# A nanobody against a mixed-charge helical face

How does a binder cover a surface where opposite charges sit side by side, next to a stretch with almost no side chain to grip? That is the problem on this Streptomyces target, a DUF6415 family natural product biosynthesis protein, whose helices present a glutamate between an alanine- and glycine-rich patch and a cluster of arginines.

Target sequence: MAPLTPAVPSKDEALAIIDQALAWDLDGPGPPTAVLALEVSERLTIYGRVLAADLRTLCASAPADLDADHGAQAALGEAAGRLYLPPPYYGTAQSIGRRAQNIARLVQALHTAVVRVSEEQARTGPTPLTHTDERHQH

Starting nanobody (VHH): EVQLVESGGGLVQPGGSLTLSCAASGFDIKGNVVAWYRQAPGKKRELVAGVDPDGETFYMDSVKGRFTISRDNAKNSVYLQMNSLRAEDTAVYYCAARQSYYDAPHYWGQGTLVTVSS

The two are predicted to dock like this:
Amino acid sequence: MAPLTPAVPSKDEALAIIDQALAWDLDGPGPPTAVLALEVSERLTIYGRVLAADLRTLCASAPADLDADHGAQAALGEAAGRLYLPPPYYGTAQSIGRRAQNIARLVQALHTAVVRVSEEQARTGPTPLTHTDERHQH
Amino acid sequence: EVQLVESGGGLVQPGGSLTLSCAASGFDIKGNVVAWYRQAPGKKRELVAGVDPDGETFYMDSVKGRFTISRDNAKNSVYLQMNSLRAEDTAVYYCAARQSYYDAPHYWGQGTLVTVSS
């Protein structure tokens, strides 16, 4: 039976789940169970999709900041490649745990990209009526 | 200085093959997620394939089974083997790298053009 459809984690919950996943020693004596690794992977995937959607919205409405836009495009591309893979129902605890850790790292990258784009918008666009900053990353 | 340099692009017939290379200098690619993106005229830049520091790979559906990404940390390089090329694979291909630890900027190469045409 497929897992229940979980609610989208809050930011604080997602940060705690990231910390949990990245703390796993997948080659050591205490790897996660497959069930836990699947649950973590699913929760981070759901959060990552929301965060990627937010980042796409920010990028669509922002002046083109060359460095921030290229970083955001890389993170969004990685999200498209990772967050829509089928669940690894038939993997080992180790392989499912590795998937969850990679998704956790992606969510961190998405969060960094959101911060960088938001900070660049705050610096270059004090009002919408005077928005003239069009920059393209190399 | 930090650089990513793509190479290996060119003109190829449909069904043909190319290998793209991405060579890094100024930093160690070993700890990076590295991915290939492509951009056709008038289209958004899209992911093609990526590889994690631990070797796990991921691909867009349209290239699965035809393209293979690999890394060679000793040569500080990442490769994209492209087989069974189609006209819709025509694009500028870019290599991008990021640290797996999240404070570093993404690095981008300058791009290499792949044209698939009779």

All structures here are models, and the effects on binding are computed from them rather than measured. Numbering runs sequentially along each chain, not by an antibody scheme. Every swap is on the binder, and each mutant is built on and compared with the template, the best design so far.

## CDR1 and CDR3 around target Glu78

The first mutant is Val33Phe in CDR1, where valine only grazes target Glu78 and Arg82. Relative to the start, it is predicted to bind better, and it becomes the template. The ring lies against Glu78, presumably filling space that valine leaves open. Elsewhere, binder Phe58 reaches target Leu85, while binder Glu56 loses its hydrogen bond to target Asn102.

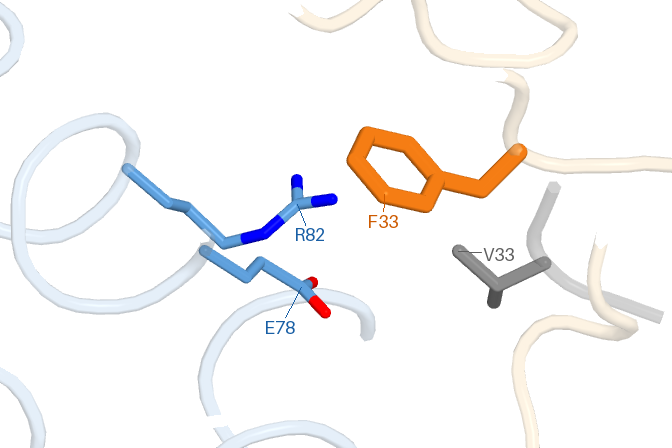
Val33Phe beside target Glu78 and Arg82, with the old side chain gray, the new one orange and target residues blue. The close-ups each come from a single predicted structure, whose polar contacts are dashed; the discussion ignores those that don't recur across predictions.

Next, Phe33His comes with Ser100Glu and His106Tyr in CDR3. The outgoing Phe33 rests on target Glu78, Ser100 brushes target Arg105, and His106 contacts target Ala74. Predicted binding goes up, and all three swaps carry forward. His33 keeps the Glu78 contact and hydrogen-bonds to target Arg82, while Glu100 forms a salt bridge with Arg105. Tyr106 spreads over the target's Ala74, Ala75 and Ala109 and hydrogen-bonds to Glu78. Each change looks useful, but their contributions cannot be separated here.

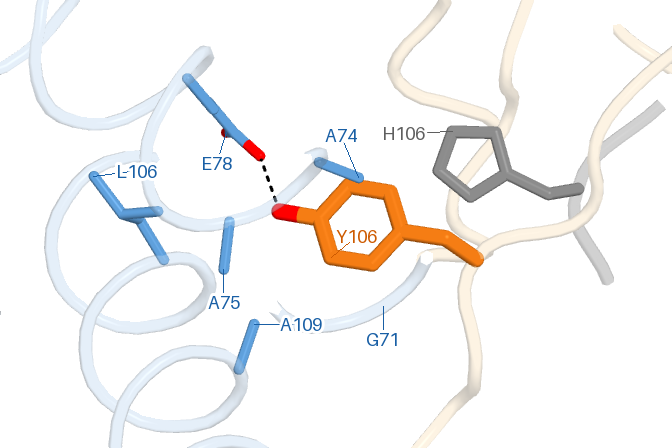
His106Tyr beside target Ala74, Ala75, Glu78 and Ala109.

## CDR3 on the alanine patch

Tyr106Phe removes just the hydroxyl that bonds to target Glu78 from the ring covering those alanines. For predicted binding, the swap is very harmful. Phe106 keeps only target Ala74, and binder Phe58 slips off target Leu85. The hydroxyl probably both satisfies the carboxylate and holds the ring across the patch.

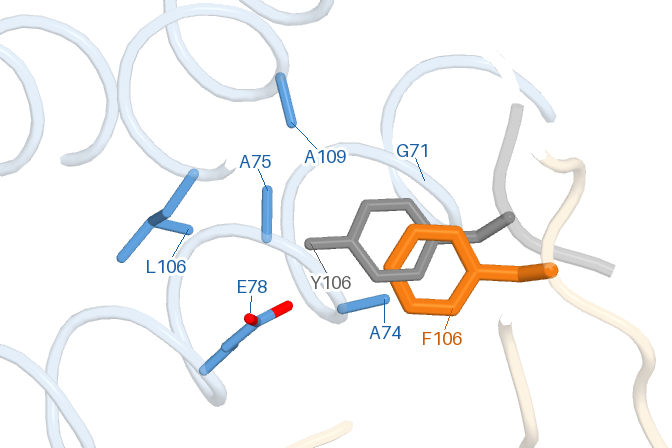
Tyr106Phe with target Ala74, Ala75, Glu78 and Ala109.

Tyr106Arg trades the same tyrosine, with its alanine contacts and hydrogen bond, for a flexible cation. This greatly weakens modelled binding, and no reliable pose emerges. A charge complementary to target Glu78 apparently cannot replace a flat ring with a well-placed donor.

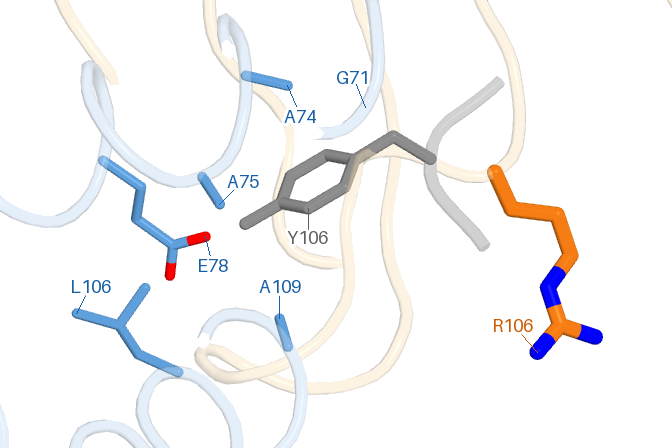
Tyr106Arg laid onto the template's pose, near target Ala74, Ala75 and Glu78.

Another mutant combines Phe58Met, Asp103Pro and Tyr106Thr. Phe58 in CDR2 lies on target Gly81, Arg82 and Leu85, Asp103 in CDR3 skims target Thr112, and Tyr106 spans the target's alanines and Glu78. This binder is expected to stick far worse than the template, and its placement is uncertain. Threonine is probably too short to do the tyrosine's job, though the other swaps may also cost something.

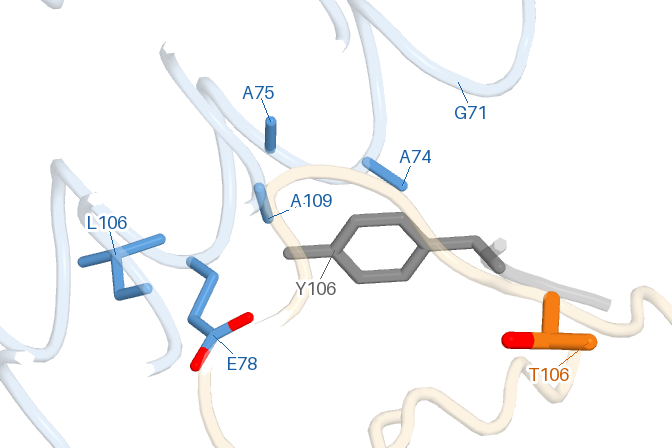
Tyr106Thr laid onto the template's pose, near target Ala74, Glu78 and Ala109.

## The rings along the Glu78 helix

His33Gln replaces the imidazole that contacts target Glu78 and hydrogen-bonds to target Arg82. With the template as baseline, it sharply lowers predicted affinity, leaving no dependable contacts to inspect. Glutamine can also form hydrogen bonds, so the missing feature is probably the flat ring.

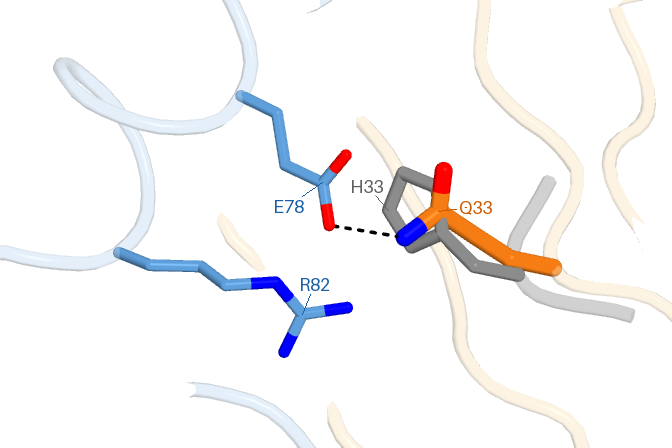
His33Gln beside target Glu78 and Arg82.

Phe58Leu puts a branched side chain where the ring covers target Gly81, Arg82 and Leu85. It is predicted to bind far worse than the template, and the model cannot place it with confidence. Glycine leaves the helix backbone exposed, and a broad aromatic face likely covers that spot better than leucine can.

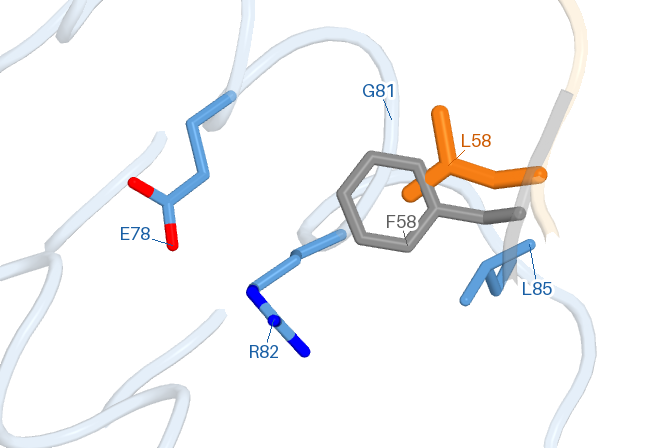
Phe58Leu beside target Glu78, Gly81, Arg82 and Leu85.

Phe58Trp enlarges that same ring, alongside Tyr102Gln, at a CDR3 contact with target Gln108, and Tyr106Val, on the target's alanines and Glu78. Computed binding is down against the template. Trp58 keeps the old contacts and adds Glu78, Gln102 still meets Gln108, and binder Lys44 gains a salt bridge to target Asp69. Val106, however, reaches only target Ala74, which is the likeliest cost. The drop is smaller than with the other replacements of Tyr106 so far, so the accompanying swaps may partly compensate.

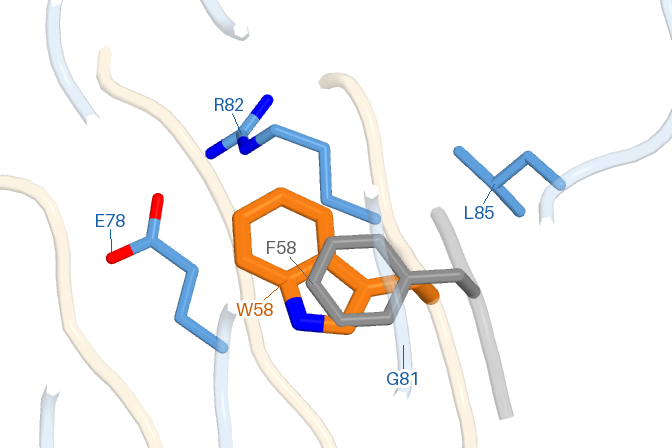
Phe58Trp beside target Glu78, Gly81, Arg82 and Leu85.

## The charged centre

Asp54Ala, Arg98Tyr and Glu100Val remove three binder charges. Asp54 in CDR2 leans on the target's Arg98, while the binder's own Arg98, in CDR3, pairs with target Glu78, and Glu100 pairs with target Arg105. The combination is predicted to be very harmful and yields no trustworthy pose. Losing both salt bridges is a plausible cause.

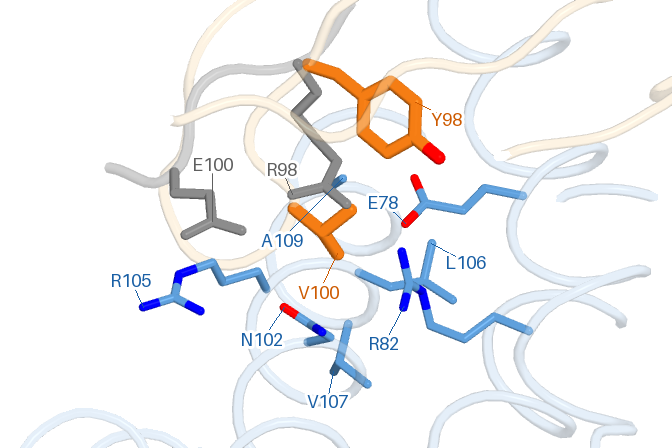
Arg98Tyr and Glu100Val laid onto the template's pose, near target Glu78, Arg82 and Arg105.

The next mutant carries His33Glu, Asp52Ser and Tyr106Ser. His33 and Tyr106 both meet target Glu78, and Asp52 in CDR2 forms a salt bridge with target Arg82 and a hydrogen bond with target Asn102. Together the swaps greatly weaken predicted binding. No pose is convincing, but removing two rings while putting an acid beside Glu78 would be expected to hurt.

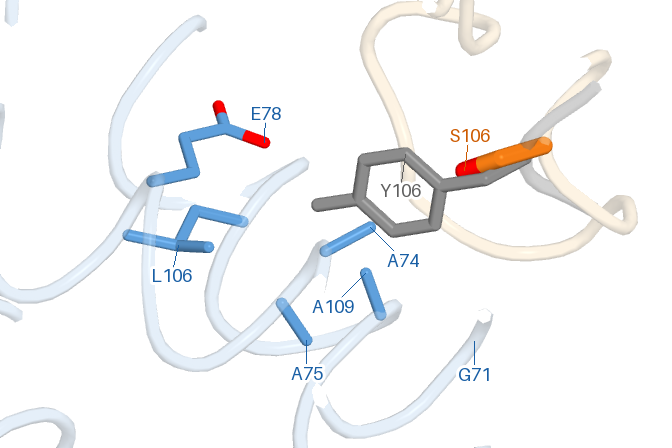
Tyr106Ser laid onto the template's pose, near target Ala74, Ala75 and Glu78.

His33Val, Asp52Asn and Glu100Ile change the binder's polar partners for target Arg82, Asn102 and Arg105. This binder is expected to stick far worse than the template, again without a settled pose. Tyr106 is still present, so it seems unable to make up for a lost ring and two lost acids.

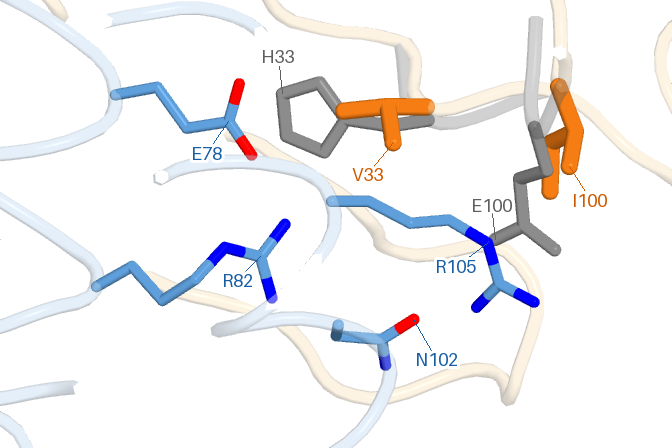
Glu100Ile and His33Val laid onto the template's pose, near target Glu78, Arg82, Asn102 and Arg105.

## CDR3 from the rim to the centre

Pro105Ser alters a CDR3 residue that only just reaches target Arg116. It raises predicted affinity and becomes the template. Ser105 hydrogen-bonds to Arg116, and binder Lys44 in the framework gains contacts with target Ala62, Ala64 and Asp69. Meanwhile, binder His33 and Asp52 lose their polar bonds to target Arg82, and binder Glu56 loses its salt bridge to target Arg99. The gain may reflect this wider resettling as much as the new hydrogen bond.

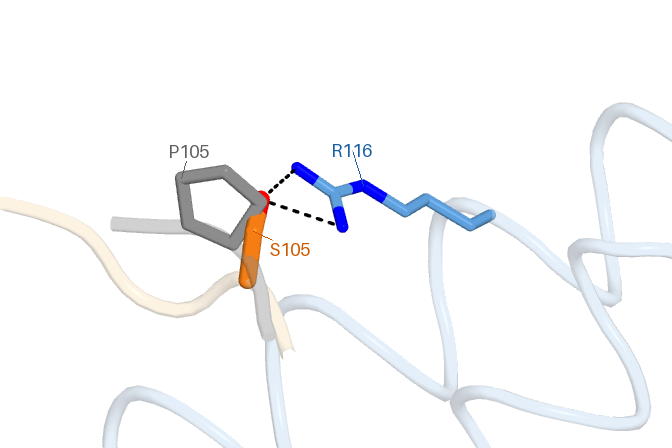
Pro105Ser beside target Arg116.

Pro53Ser, Arg98Gly and Ser105Asp follow. Pro53 in CDR2 sits against target Arg82 and Asn102, binder Arg98 pairs with target Glu78 and touches target Ala109, and Ser105 bonds to target Arg116. The mutant is expected to bind far worse, and its position is unresolved. Losing the Glu78 salt bridge and loosening two loops could both contribute.

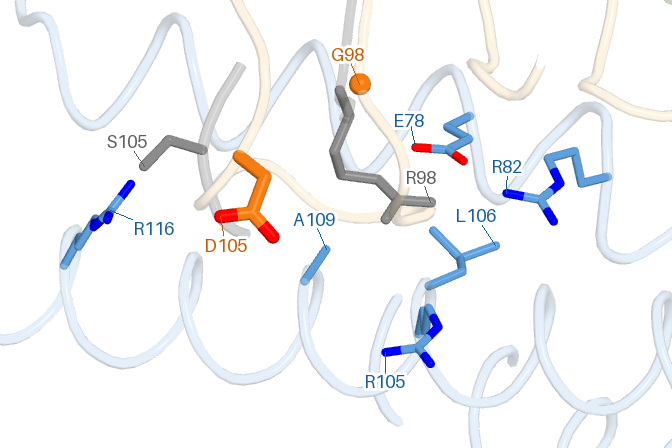
Arg98Gly and Ser105Asp laid onto the template's pose, near target Glu78, Ala109 and Arg116.

Arg98Tyr, Glu100Ser and Tyr106His replace the binder's salt bridge to target Glu78, its contact with target Arg105, and its ring over target Ala74 and Ala75. Modelled binding falls steeply, with no reliable pose. Two swaps restore starting residues, and the likely trouble is that Glu78 loses its arginine and tyrosine partners together.

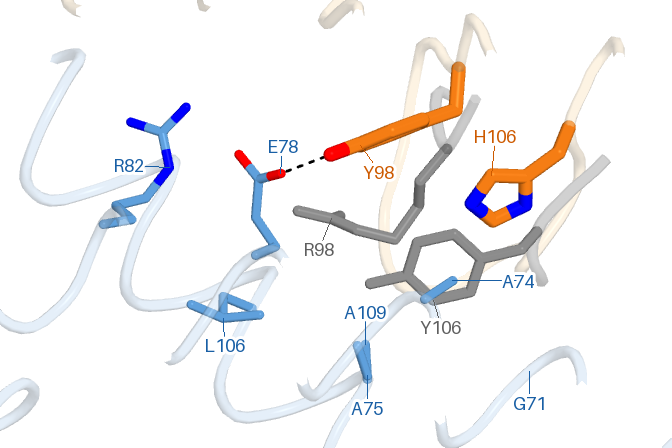
Arg98Tyr and Tyr106His with target Ala74, Ala75, Glu78 and Arg82.

## The loops around target Arg82

His33Phe, Asp52Gly and Ser105Pro come together. In the template, His33 rests on target Glu78, Asp52 touches target Arg82 without a salt bridge, and Ser105 bonds to target Arg116. For predicted binding the set is beneficial, and it becomes the template. Phe33 stays on Glu78, Gly52 scarcely meets Arg82, and Pro105 makes no lasting contact, so the swapped residues' contacts do not explain the gain. Elsewhere, binder Glu100 reaches target Asn102 and binder Asp103 hydrogen-bonds to target Thr112, while binder Ala104 leaves target Ala109 and Thr112. CDR3 may simply sit better.

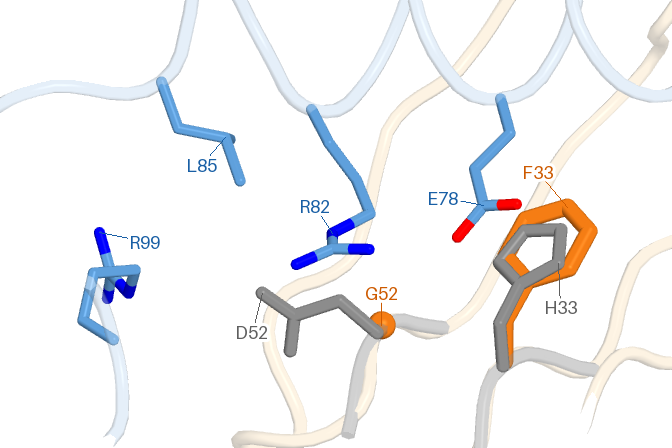
His33Phe and Asp52Gly with target Glu78, Arg82, Leu85 and Arg99.

Phe33Val, Asp54Ala and Glu100Ile touch all three loops. Phe33 lies on target Glu78, Asp54 now pairs with target Arg99, and Glu100 bridges target Arg82 and Arg105. The swaps greatly weaken predicted binding. Val33 and Ile100 still touch Glu78 and Arg105 respectively, Ala54 grazes target Asn102, and binder Arg98 gains target Ala109. The salt bridges of both acids are gone, however, which suggests that nonpolar contact is a poor substitute among these arginines.

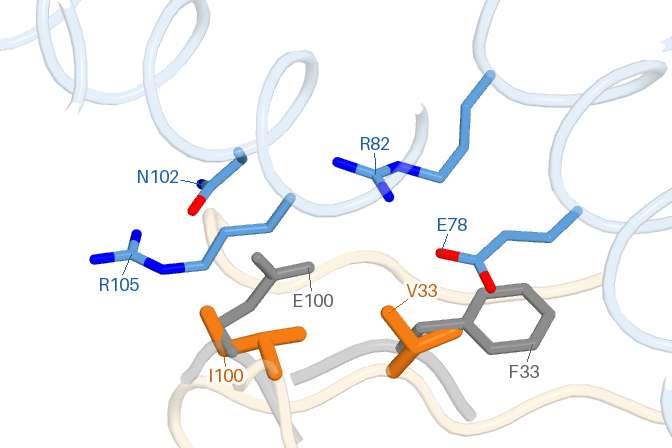
Glu100Ile and Phe33Val with target Glu78, Arg82, Asn102 and Arg105.

## The whole interface

The best design is the template produced by His33Phe, Asp52Gly and Ser105Pro. It differs from the start by Val33Phe, Asp52Gly, Ser100Glu and His106Tyr, and it is predicted to bind far better, with a confidently modelled interface.

Final sequence: EVQLVESGGGLVQPGGSLTLSCAASGFDIKGNFVAWYRQAPGKKRELVAGVGPDGETFYMDSVKGRFTISRDNAKNSVYLQMNSLRAEDTAVYYCAARQEYYDAPYYWGQGTLVTVSS

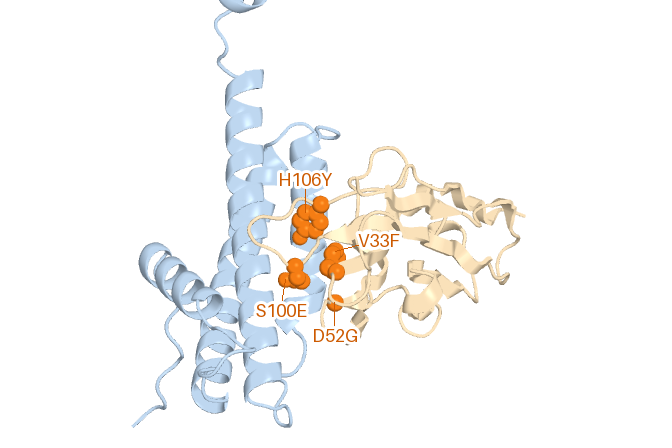
The final complex, with the target pale blue, the binder pale orange and side chains that differ from the start as orange spheres.

The predictions favor a binder that surrounds target Glu78 with a tyrosine hydroxyl from position 106, a phenylalanine or histidine ring at 33, and an arginine at 98. They favor an aromatic face at binder position 58 over target Gly81, and acids at 100 and perhaps 54 facing the target's arginines. The case for the rings rests on single swaps, whereas the charges are only ever changed in combination. The binder's framework completes the footprint, with Tyr37, Leu47 and Trp108 on the flat patch and Lys44 paired with target Asp69.

Binder positions 52 and 105 look more forgiving, with preferences that depend on their surroundings. The predictions disfavor removing the Tyr106 hydroxyl, replacing the rings at 33 or 58 with nonaromatic side chains, and stripping several charged partners from the centre at once.